Designing a minibinder against a cytochrome c biogenesis protein

The starting design is a 64-residue helical minibinder that lies against a cytochrome c biogenesis protein from Comamonadaceae. All structures and binding effects described here are computed predictions, not measurements.

Target: MAEQIDAQALNMVTTTVASAADARRLAQAIVQARLAACVQVEVITSHYHWQGALQEGQEWRLVCKTLPRATGALLALLESLHPYTVPQLVVQTLQATPAYVRWVDGEVTTGDGVAHAAGGG

Starting binder: NNSSLTEEERELYEEFLEVIREMKKQGVFSDLSDEEIEKVARKLAKSEYAGDVLRRFRRNFMGQ

Backbone model:
Amino acid sequence: MAEQIDAQALNMVTTTVASAADARRLAQAIVQARLAACVQVEVITSHYHWQGALQEGQEWRLVCKTLPRATGALLALLESLHPYTVPQLVVQTLQATPAYVRWVDGEVTTGDGVAHAAGGG
Amino acid sequence: NNSSLTEEERELYEEFLEVIREMKKQGVFSDLSDEEIEKVARKLAKSEYAGDVLRRFRRNFMGQ
Repeated sequence: MAEQIDAQALNMVTTTVASAADARRLAQAIVQARLAACVQVEVITSHYHWQGALQEGQEWRLVCKTLPRATGALLALLESLHPYTVPQLVVQTLQATPAYVRWVDGEVTTGDGVAHAAGGG
Repeated sequence: NNSSLTEEERELYEEFLEVIREMKKQGVFSDLSDEEIEKVARKLAKSEYAGDVLRRFRRNFMGQ
């Protein structure tokens, strides 16, 4: 009688850093710690005010794919490693295809101590 | 530094140091210096998710 869980739900966590080296450091740490299944890195242009002047600069955007239950831990890791004092950390809950969500679940679930899917290896 | 850590946070900090050093031996955080590891451990110890992060790290990297 349990309702079908929404197996299509995943979380996307987004942040930006000022260098490719910082982006690579964060992306690798996140995936190796198994707090996201995938981290995508994009080069973007940002427009913002700083010290009273309009700035235009290149930044690197990280897009992390994870699950709701691991998002808190992911945010904690990002805050601990992020080079900015006040980093952009944006969380979105999204729908995705079931096969993709299952893949994400396998990569992140392994990180919380659950036995490996089927194989235990 | 520990001037702003509660007793609970200090215990978590020490536990985080232990697990992060083990993770570094296994290749995670390989480019972090000892000083950076201490900074990360301090920030994690103050997080509302500290317990969850610590449990995930220990299970994945401590063999327990």

A binder loop carrying V28, F29, D31 and L32 rests on the target's helical residues R25, A29, Q32, L77 and L81, with D31 and nearby E36 forming salt bridges to R25. From the binder's second helix, V40, K43 and L44 gather around the target's S80. Binder Y49 covers target G72, and the third helix reaches the target's A33, A70, A73 and G111.

Problem: Is R59→K, in the binder's third helix, predicted to give stronger binding than the starting design?

Solution: No, predicted binding is about the same. The arginine only grazes the target's D112, while the lysine hydrogen-bonds to target T110 and lies against G113. Binder R56 gains contact with target T109, but binder D31 loses its salt bridge. These changes may offset each other, and the mutation is not kept.

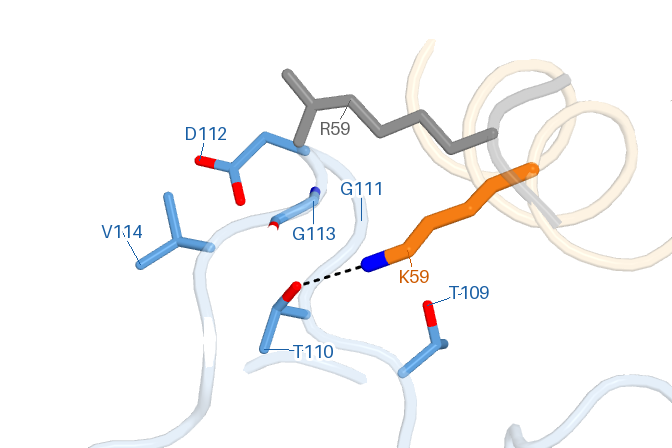
R59→K beside target T110, D112 and G113, with the old side chain gray, the new one orange and target residues blue. The close-ups each come from a single predicted structure, whose polar contacts are dashed; some don't hold up in repeat predictions, and the text doesn't count them.

Problem: Does L44→E, in the second helix, weaken the modelled interaction?

Solution: Yes, severely. The leucine packs against the target's A76 and S80, whereas the glutamate variant cannot be placed on the target with confidence. A likely reason is that a carboxylate here would give up water without finding a positive partner. L44 stays.

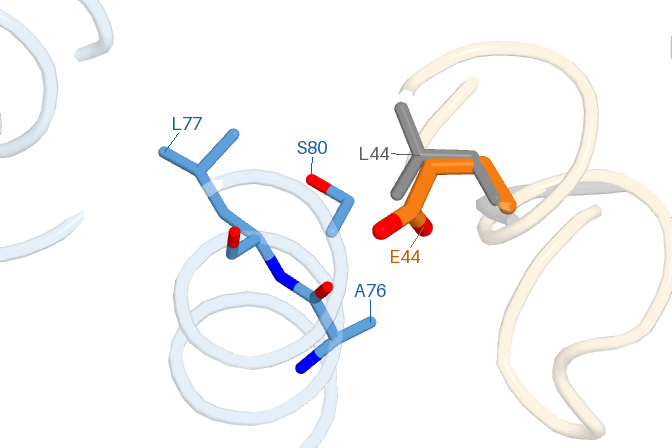
L44→E, laid onto the earlier design's pose, with target A76, L77 and S80.

Problem: If the R59→H variant were built, would it beat the starting design at binding?

Solution: Most likely yes, according to the prediction. Histidine trades the arginine's glancing touch on target D112 for packing against G113. Lysine reached that glycine too without benefit, so the contact alone does not explain the gain. This variant becomes the best design so far.

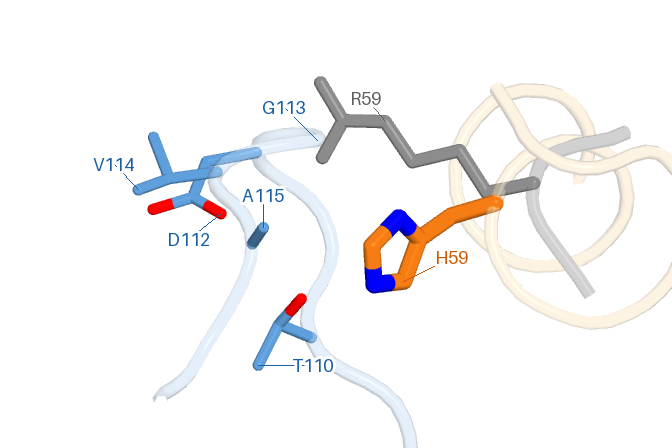
R59→H near target T110, D112 and G113.

Problem: Does R56→M, in the third helix, bring stronger predicted binding than the best design so far?

Solution: No, computed binding weakens. The arginine sits close to the like charge of target R69, but it hydrogen-bonds to the backbone there and to target T109. Methionine removes the repulsion and packs on the target's L35, A73, T109 and G111. It may lose out because it remains bulky while giving up the hydrogen bonds. The mutation is dropped.

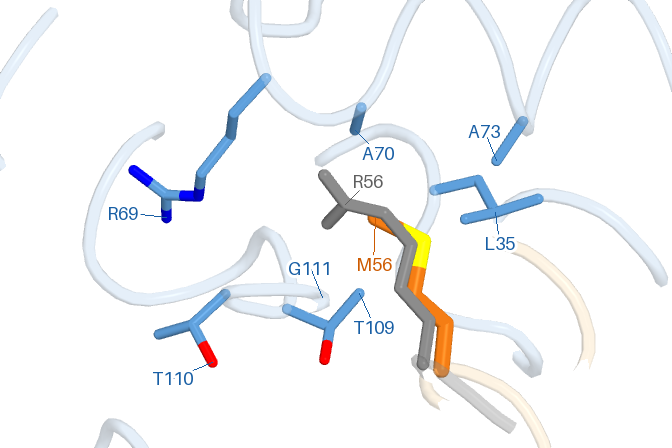
R56→M among target L35, R69, A73, T109 and G111.

Problem: Is F57→H, also in the third helix, expected to weaken the interaction?

Solution: Yes, by a wide margin. In the best design so far, the phenylalanine rests on the target's A33 and L35. With histidine, no reliable bound arrangement emerges. A polar ring probably suits this nonpolar patch poorly, and it may also disturb the binder's own packing. F57 is retained.

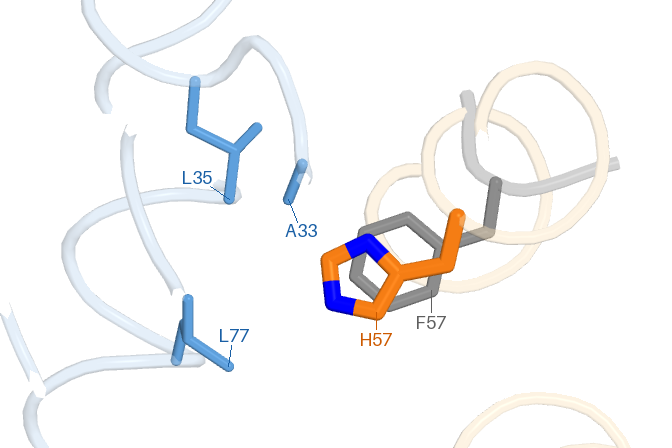
F57→H with target A33, L35 and L77.

Problem: Would a variant carrying F29→L, in the binder's loop, be expected to outbind the best design so far?

Solution: Most likely, yes. Phenylalanine contacts the target's A29 and L77, while leucine keeps A29 and reaches R25 and L81. Binder L32 lets go of target L81, but binder R56 and N60 pick up target L35 and A33, respectively. The smaller, more flexible side chain may let the binder settle more closely. L29 is carried forward with H59.

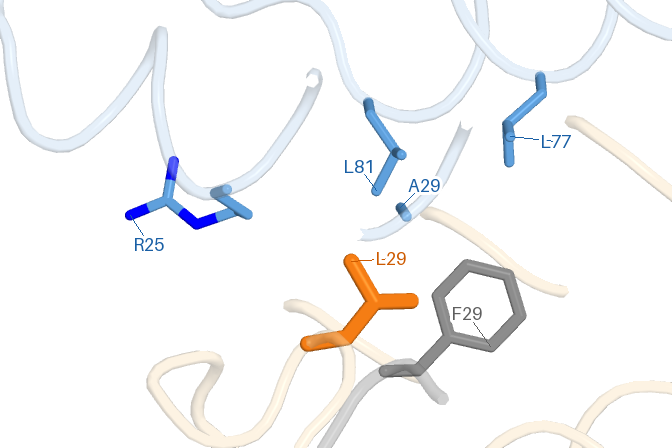
F29→L among target R25, A29, L77 and L81.

Problem: Does K43→I, in the second helix, strengthen binding in the model?

Solution: No, predicted binding falls sharply. Both side chains pack on the target's S80, so the contacts do not explain the loss. Lysine's flexible, charged chain may suit this spot better than a stiff hydrophobic branch. K43 stays.

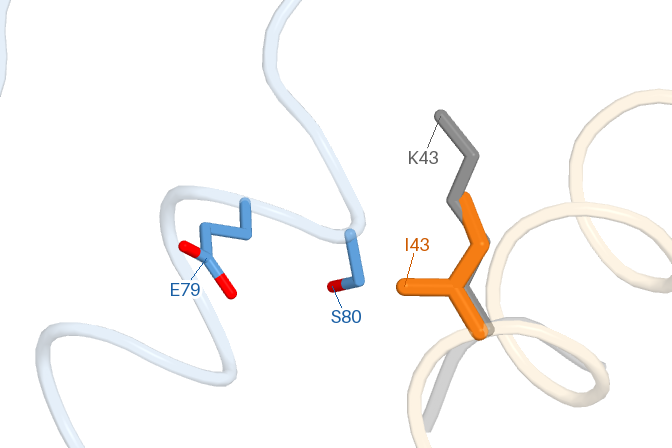
K43→I next to target E79 and S80.

Problem: Does F57→L weaken the computed interaction?

Solution: No, it is essentially unaffected. The phenylalanine now packs on the target's A33 and L77, and leucine merely brushes A33. Set beside the histidine result, this suggests that nonpolar character matters more here than an aromatic ring. With no gain, F57 remains.

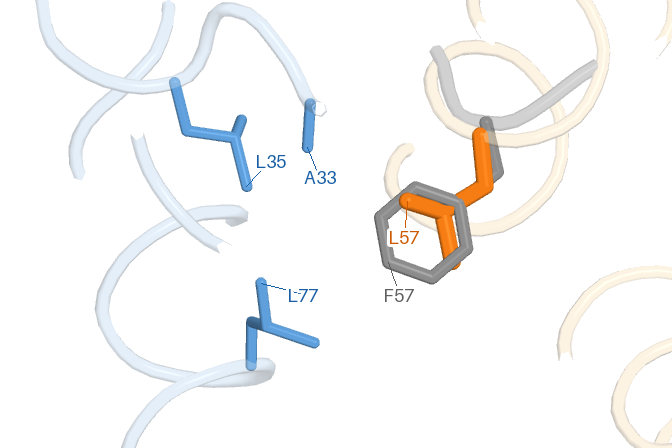
F57→L with target A33, L35 and L77.

Problem: If K43→S were made, would it bind better than the best design so far?

Solution: Probably not; it is predicted to fall short. Serine still touches the target's S80, but binder R56 loses target L35 and binder N60 loses target A33. Since both a small polar residue and a hydrophobic one do worse, lysine's length or charge may be what counts. The mutation is set aside.

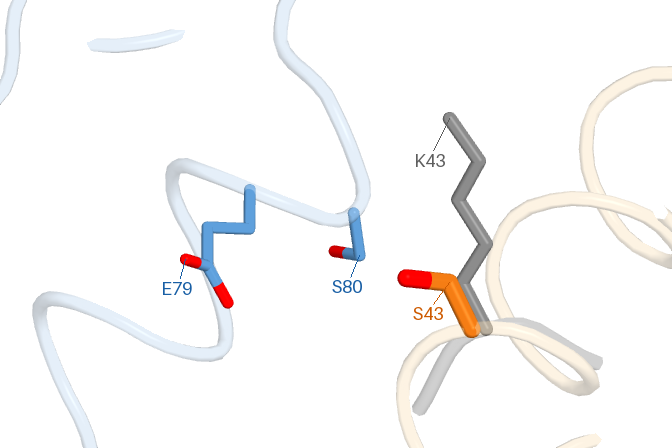
K43→S next to target E79 and S80.

Problem: Is R56→A predicted to bind more strongly than the best design so far?

Solution: Yes, stronger binding is predicted. Arginine packs on the target's L35, A70, T109 and G111 and makes backbone hydrogen bonds, but it also brings its charge near target R69. Alanine only skims target A33, L35 and T109. Methionine also removed the charge and did worse, so shedding bulk is probably important to the gain. A56 joins L29 and H59 in the best design so far.

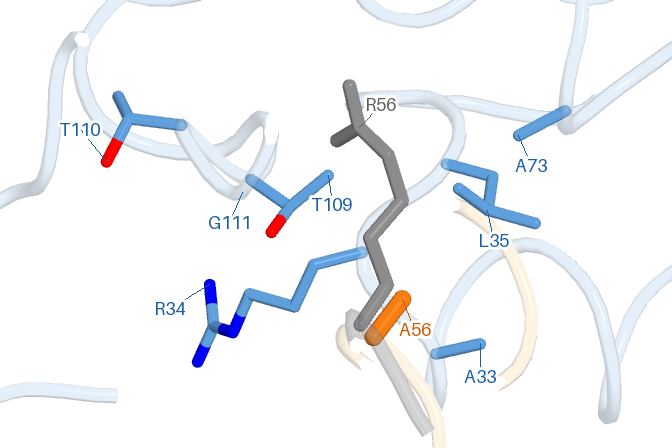
R56→A near target A33, L35, T109 and G111.

Problem: With alanine now next door, does F57→L weaken the predicted interaction?

Solution: No, it again makes little difference. Leucine gives up the target's L77 and keeps only a faint touch on A33. The position appears to tolerate the smaller hydrophobic residue beside either neighbor. F57 is kept.

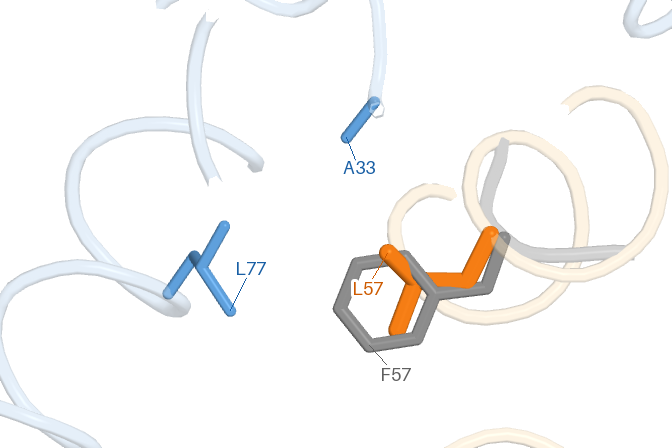
F57→L in the A56 design, with target A33 and L77.

Problem: Would the loop variant L29→I beat the best design so far at binding?

Solution: Probably not; its computed binding is weaker. Leucine spans the target's R25, A29 and L81, whereas isoleucine holds only R25. New contacts from binder L44 to target A76 and binder H59 to target G113 do not make up the difference. Isoleucine branches closer to the backbone, so shape appears to matter even at equal size. L29 stays.

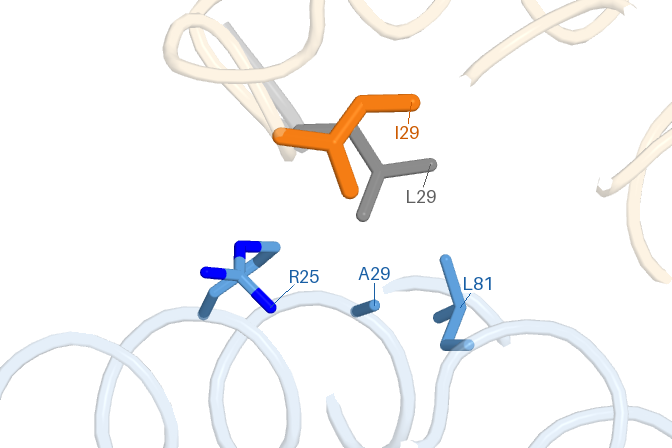
L29→I with target R25, A29 and L81.

Problem: Does V40→A, in the second helix, bring about stronger modelled binding?

Solution: No, it roughly matches the best design so far. Alanine keeps the valine's contact with target S80 but no longer reaches L81. Binder L44 gains target A76, which may compensate. V40 is left in place.

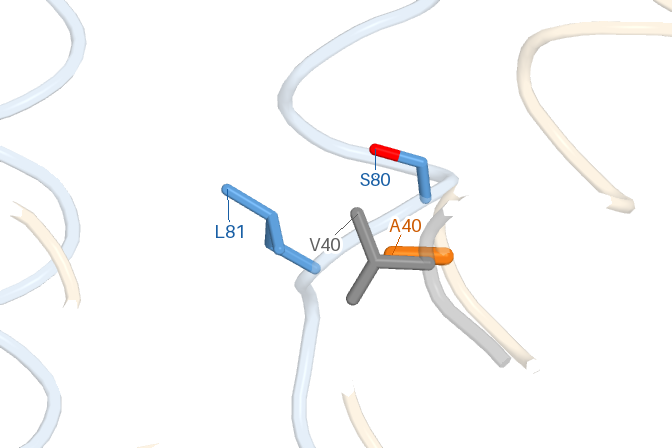
V40→A against target S80 and L81.

Problem: Is A56→V expected to weaken the interaction?

Solution: Yes, the predicted interaction is weaker. Valine packs on the target's A33, L35 and T109, which alanine scarcely reaches, yet the fuller contact does not help. It may crowd the site, and valine also favors a helix less than alanine does. A56 is retained.

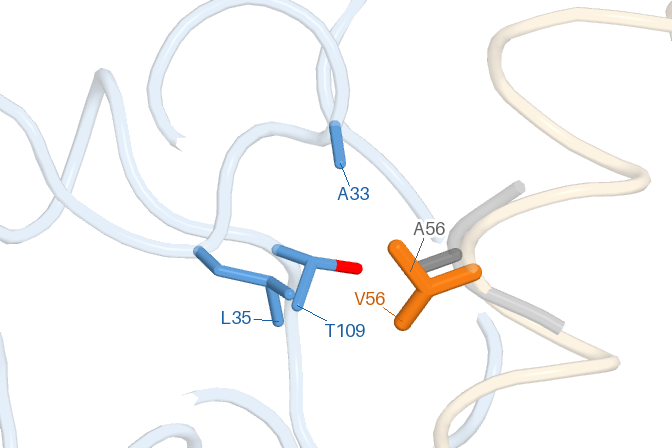
A56→V among target A33, L35 and T109.

Problem: If the loop variant V28→S were built, would it outbind the best design so far?

Solution: Probably not; it is predicted to fall far short. Valine packs against the target's A29 and Q32. Serine replaces that packing with a hydrogen bond to Q32, while binder L44 gains target A76. An exposed hydrogen bond competes with water and is probably poor payment for the lost nonpolar cover. V28 stays.

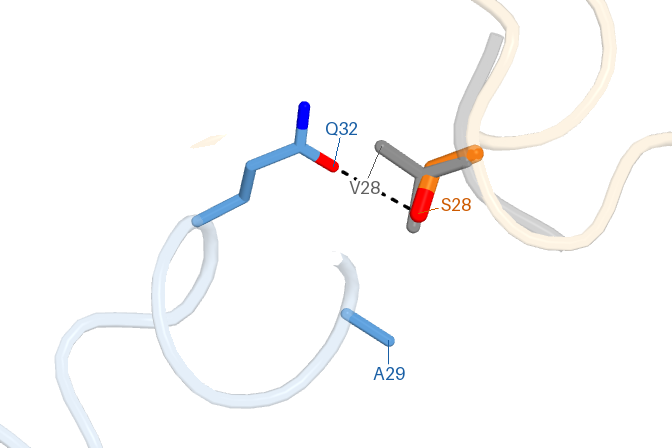
V28→S beside target A29 and Q32.

Problem: Does D31→L, in the same loop, give stronger predicted binding?

Solution: No, it is computed to be much weaker. The aspartate's salt bridge with target R25 gives way to simple packing, and binder L29 loses its own contact with that arginine. The bridge also vanished in the R59→K variant without a net cost, so aspartate may additionally help shape the loop. D31 is kept.

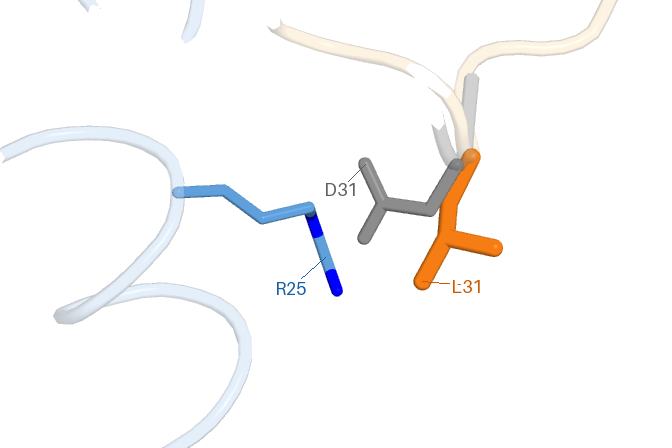
D31→L facing target R25.

Problem: Does H59→K weaken the modelled interaction?

Solution: No, it is about unchanged. Histidine has no lasting target contact in the best design so far, and lysine adds a hydrogen bond to target T110. As before, that bond brings no clear advantage, perhaps because this end of the target is flexible. H59 remains.

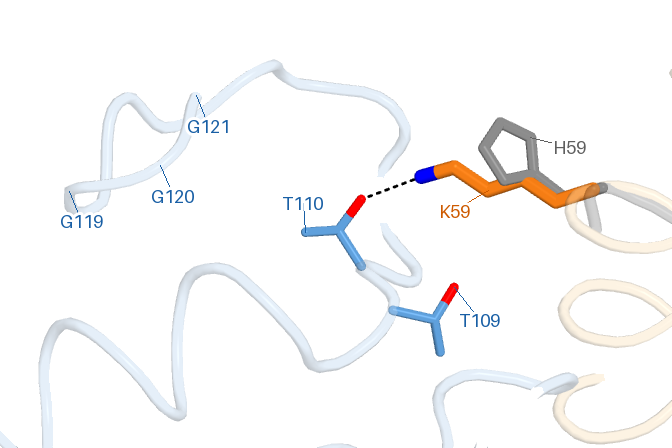
H59→K near target T109, T110 and G119 to G121.

Problem: Would E9→Q, in the binder's first helix, be expected to beat the best design so far at binding?

Solution: Probably not; the two are predicted to be even. Neither side chain makes steady contact with the target. Binder R55 gains packing on target D112, with no evident benefit. The mutation is not adopted.

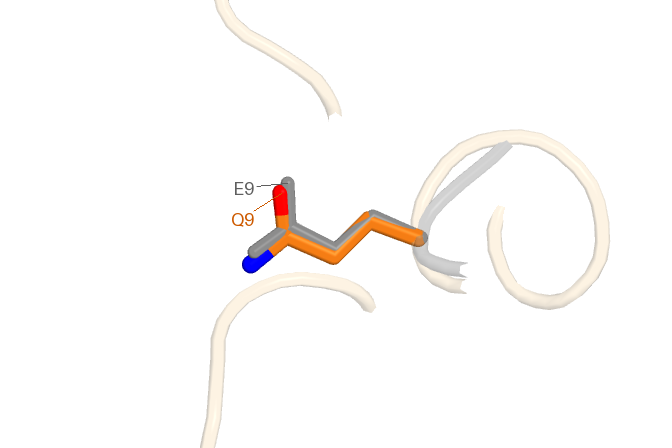
E9→Q, with no target residue close enough to be drawn.

The best design overall carries F29→L, R56→A and R59→H. It is predicted to bind far better than the starting design, with a confidently modelled interface.

Final binder: NNSSLTEEERELYEEFLEVIREMKKQGVLSDLSDEEIEKVARKLAKSEYAGDVLRAFRHNFMGQ

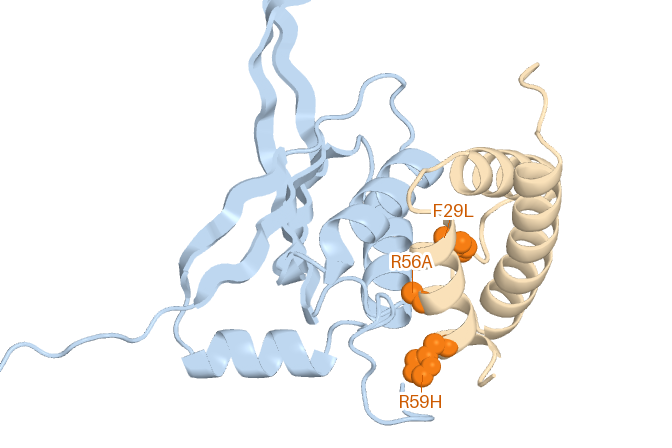
The final complex, with the target pale blue, the binder pale orange and the side chains that differ from the start as orange spheres.

The predictions favor a binder that covers the target's helices with well-fitted nonpolar side chains. In the binder's loop, that means valine at 28 against target A29 and Q32, and leucine at 29, rather than phenylalanine or isoleucine, across target R25, A29 and L81. Aspartate at 31 supplies a charged partner for R25. Around target S80, the binder does best with leucine at 44 and lysine at 43, while 40 accepts valine or alanine.

In the third helix, the predictions favor phenylalanine or leucine at 57, near target A33, and a small alanine at 56. Histidine at 59 does better than arginine, though lysine matches it in the final design. Binder L32, Y49, V53, N60 and F61 complete the interface but were not varied. The computed results argue against serine at 28, glutamate at 44, histidine at 57, replacing D31 with leucine, replacing K43 with isoleucine or serine, and adding bulk at 56 simply to make more contact.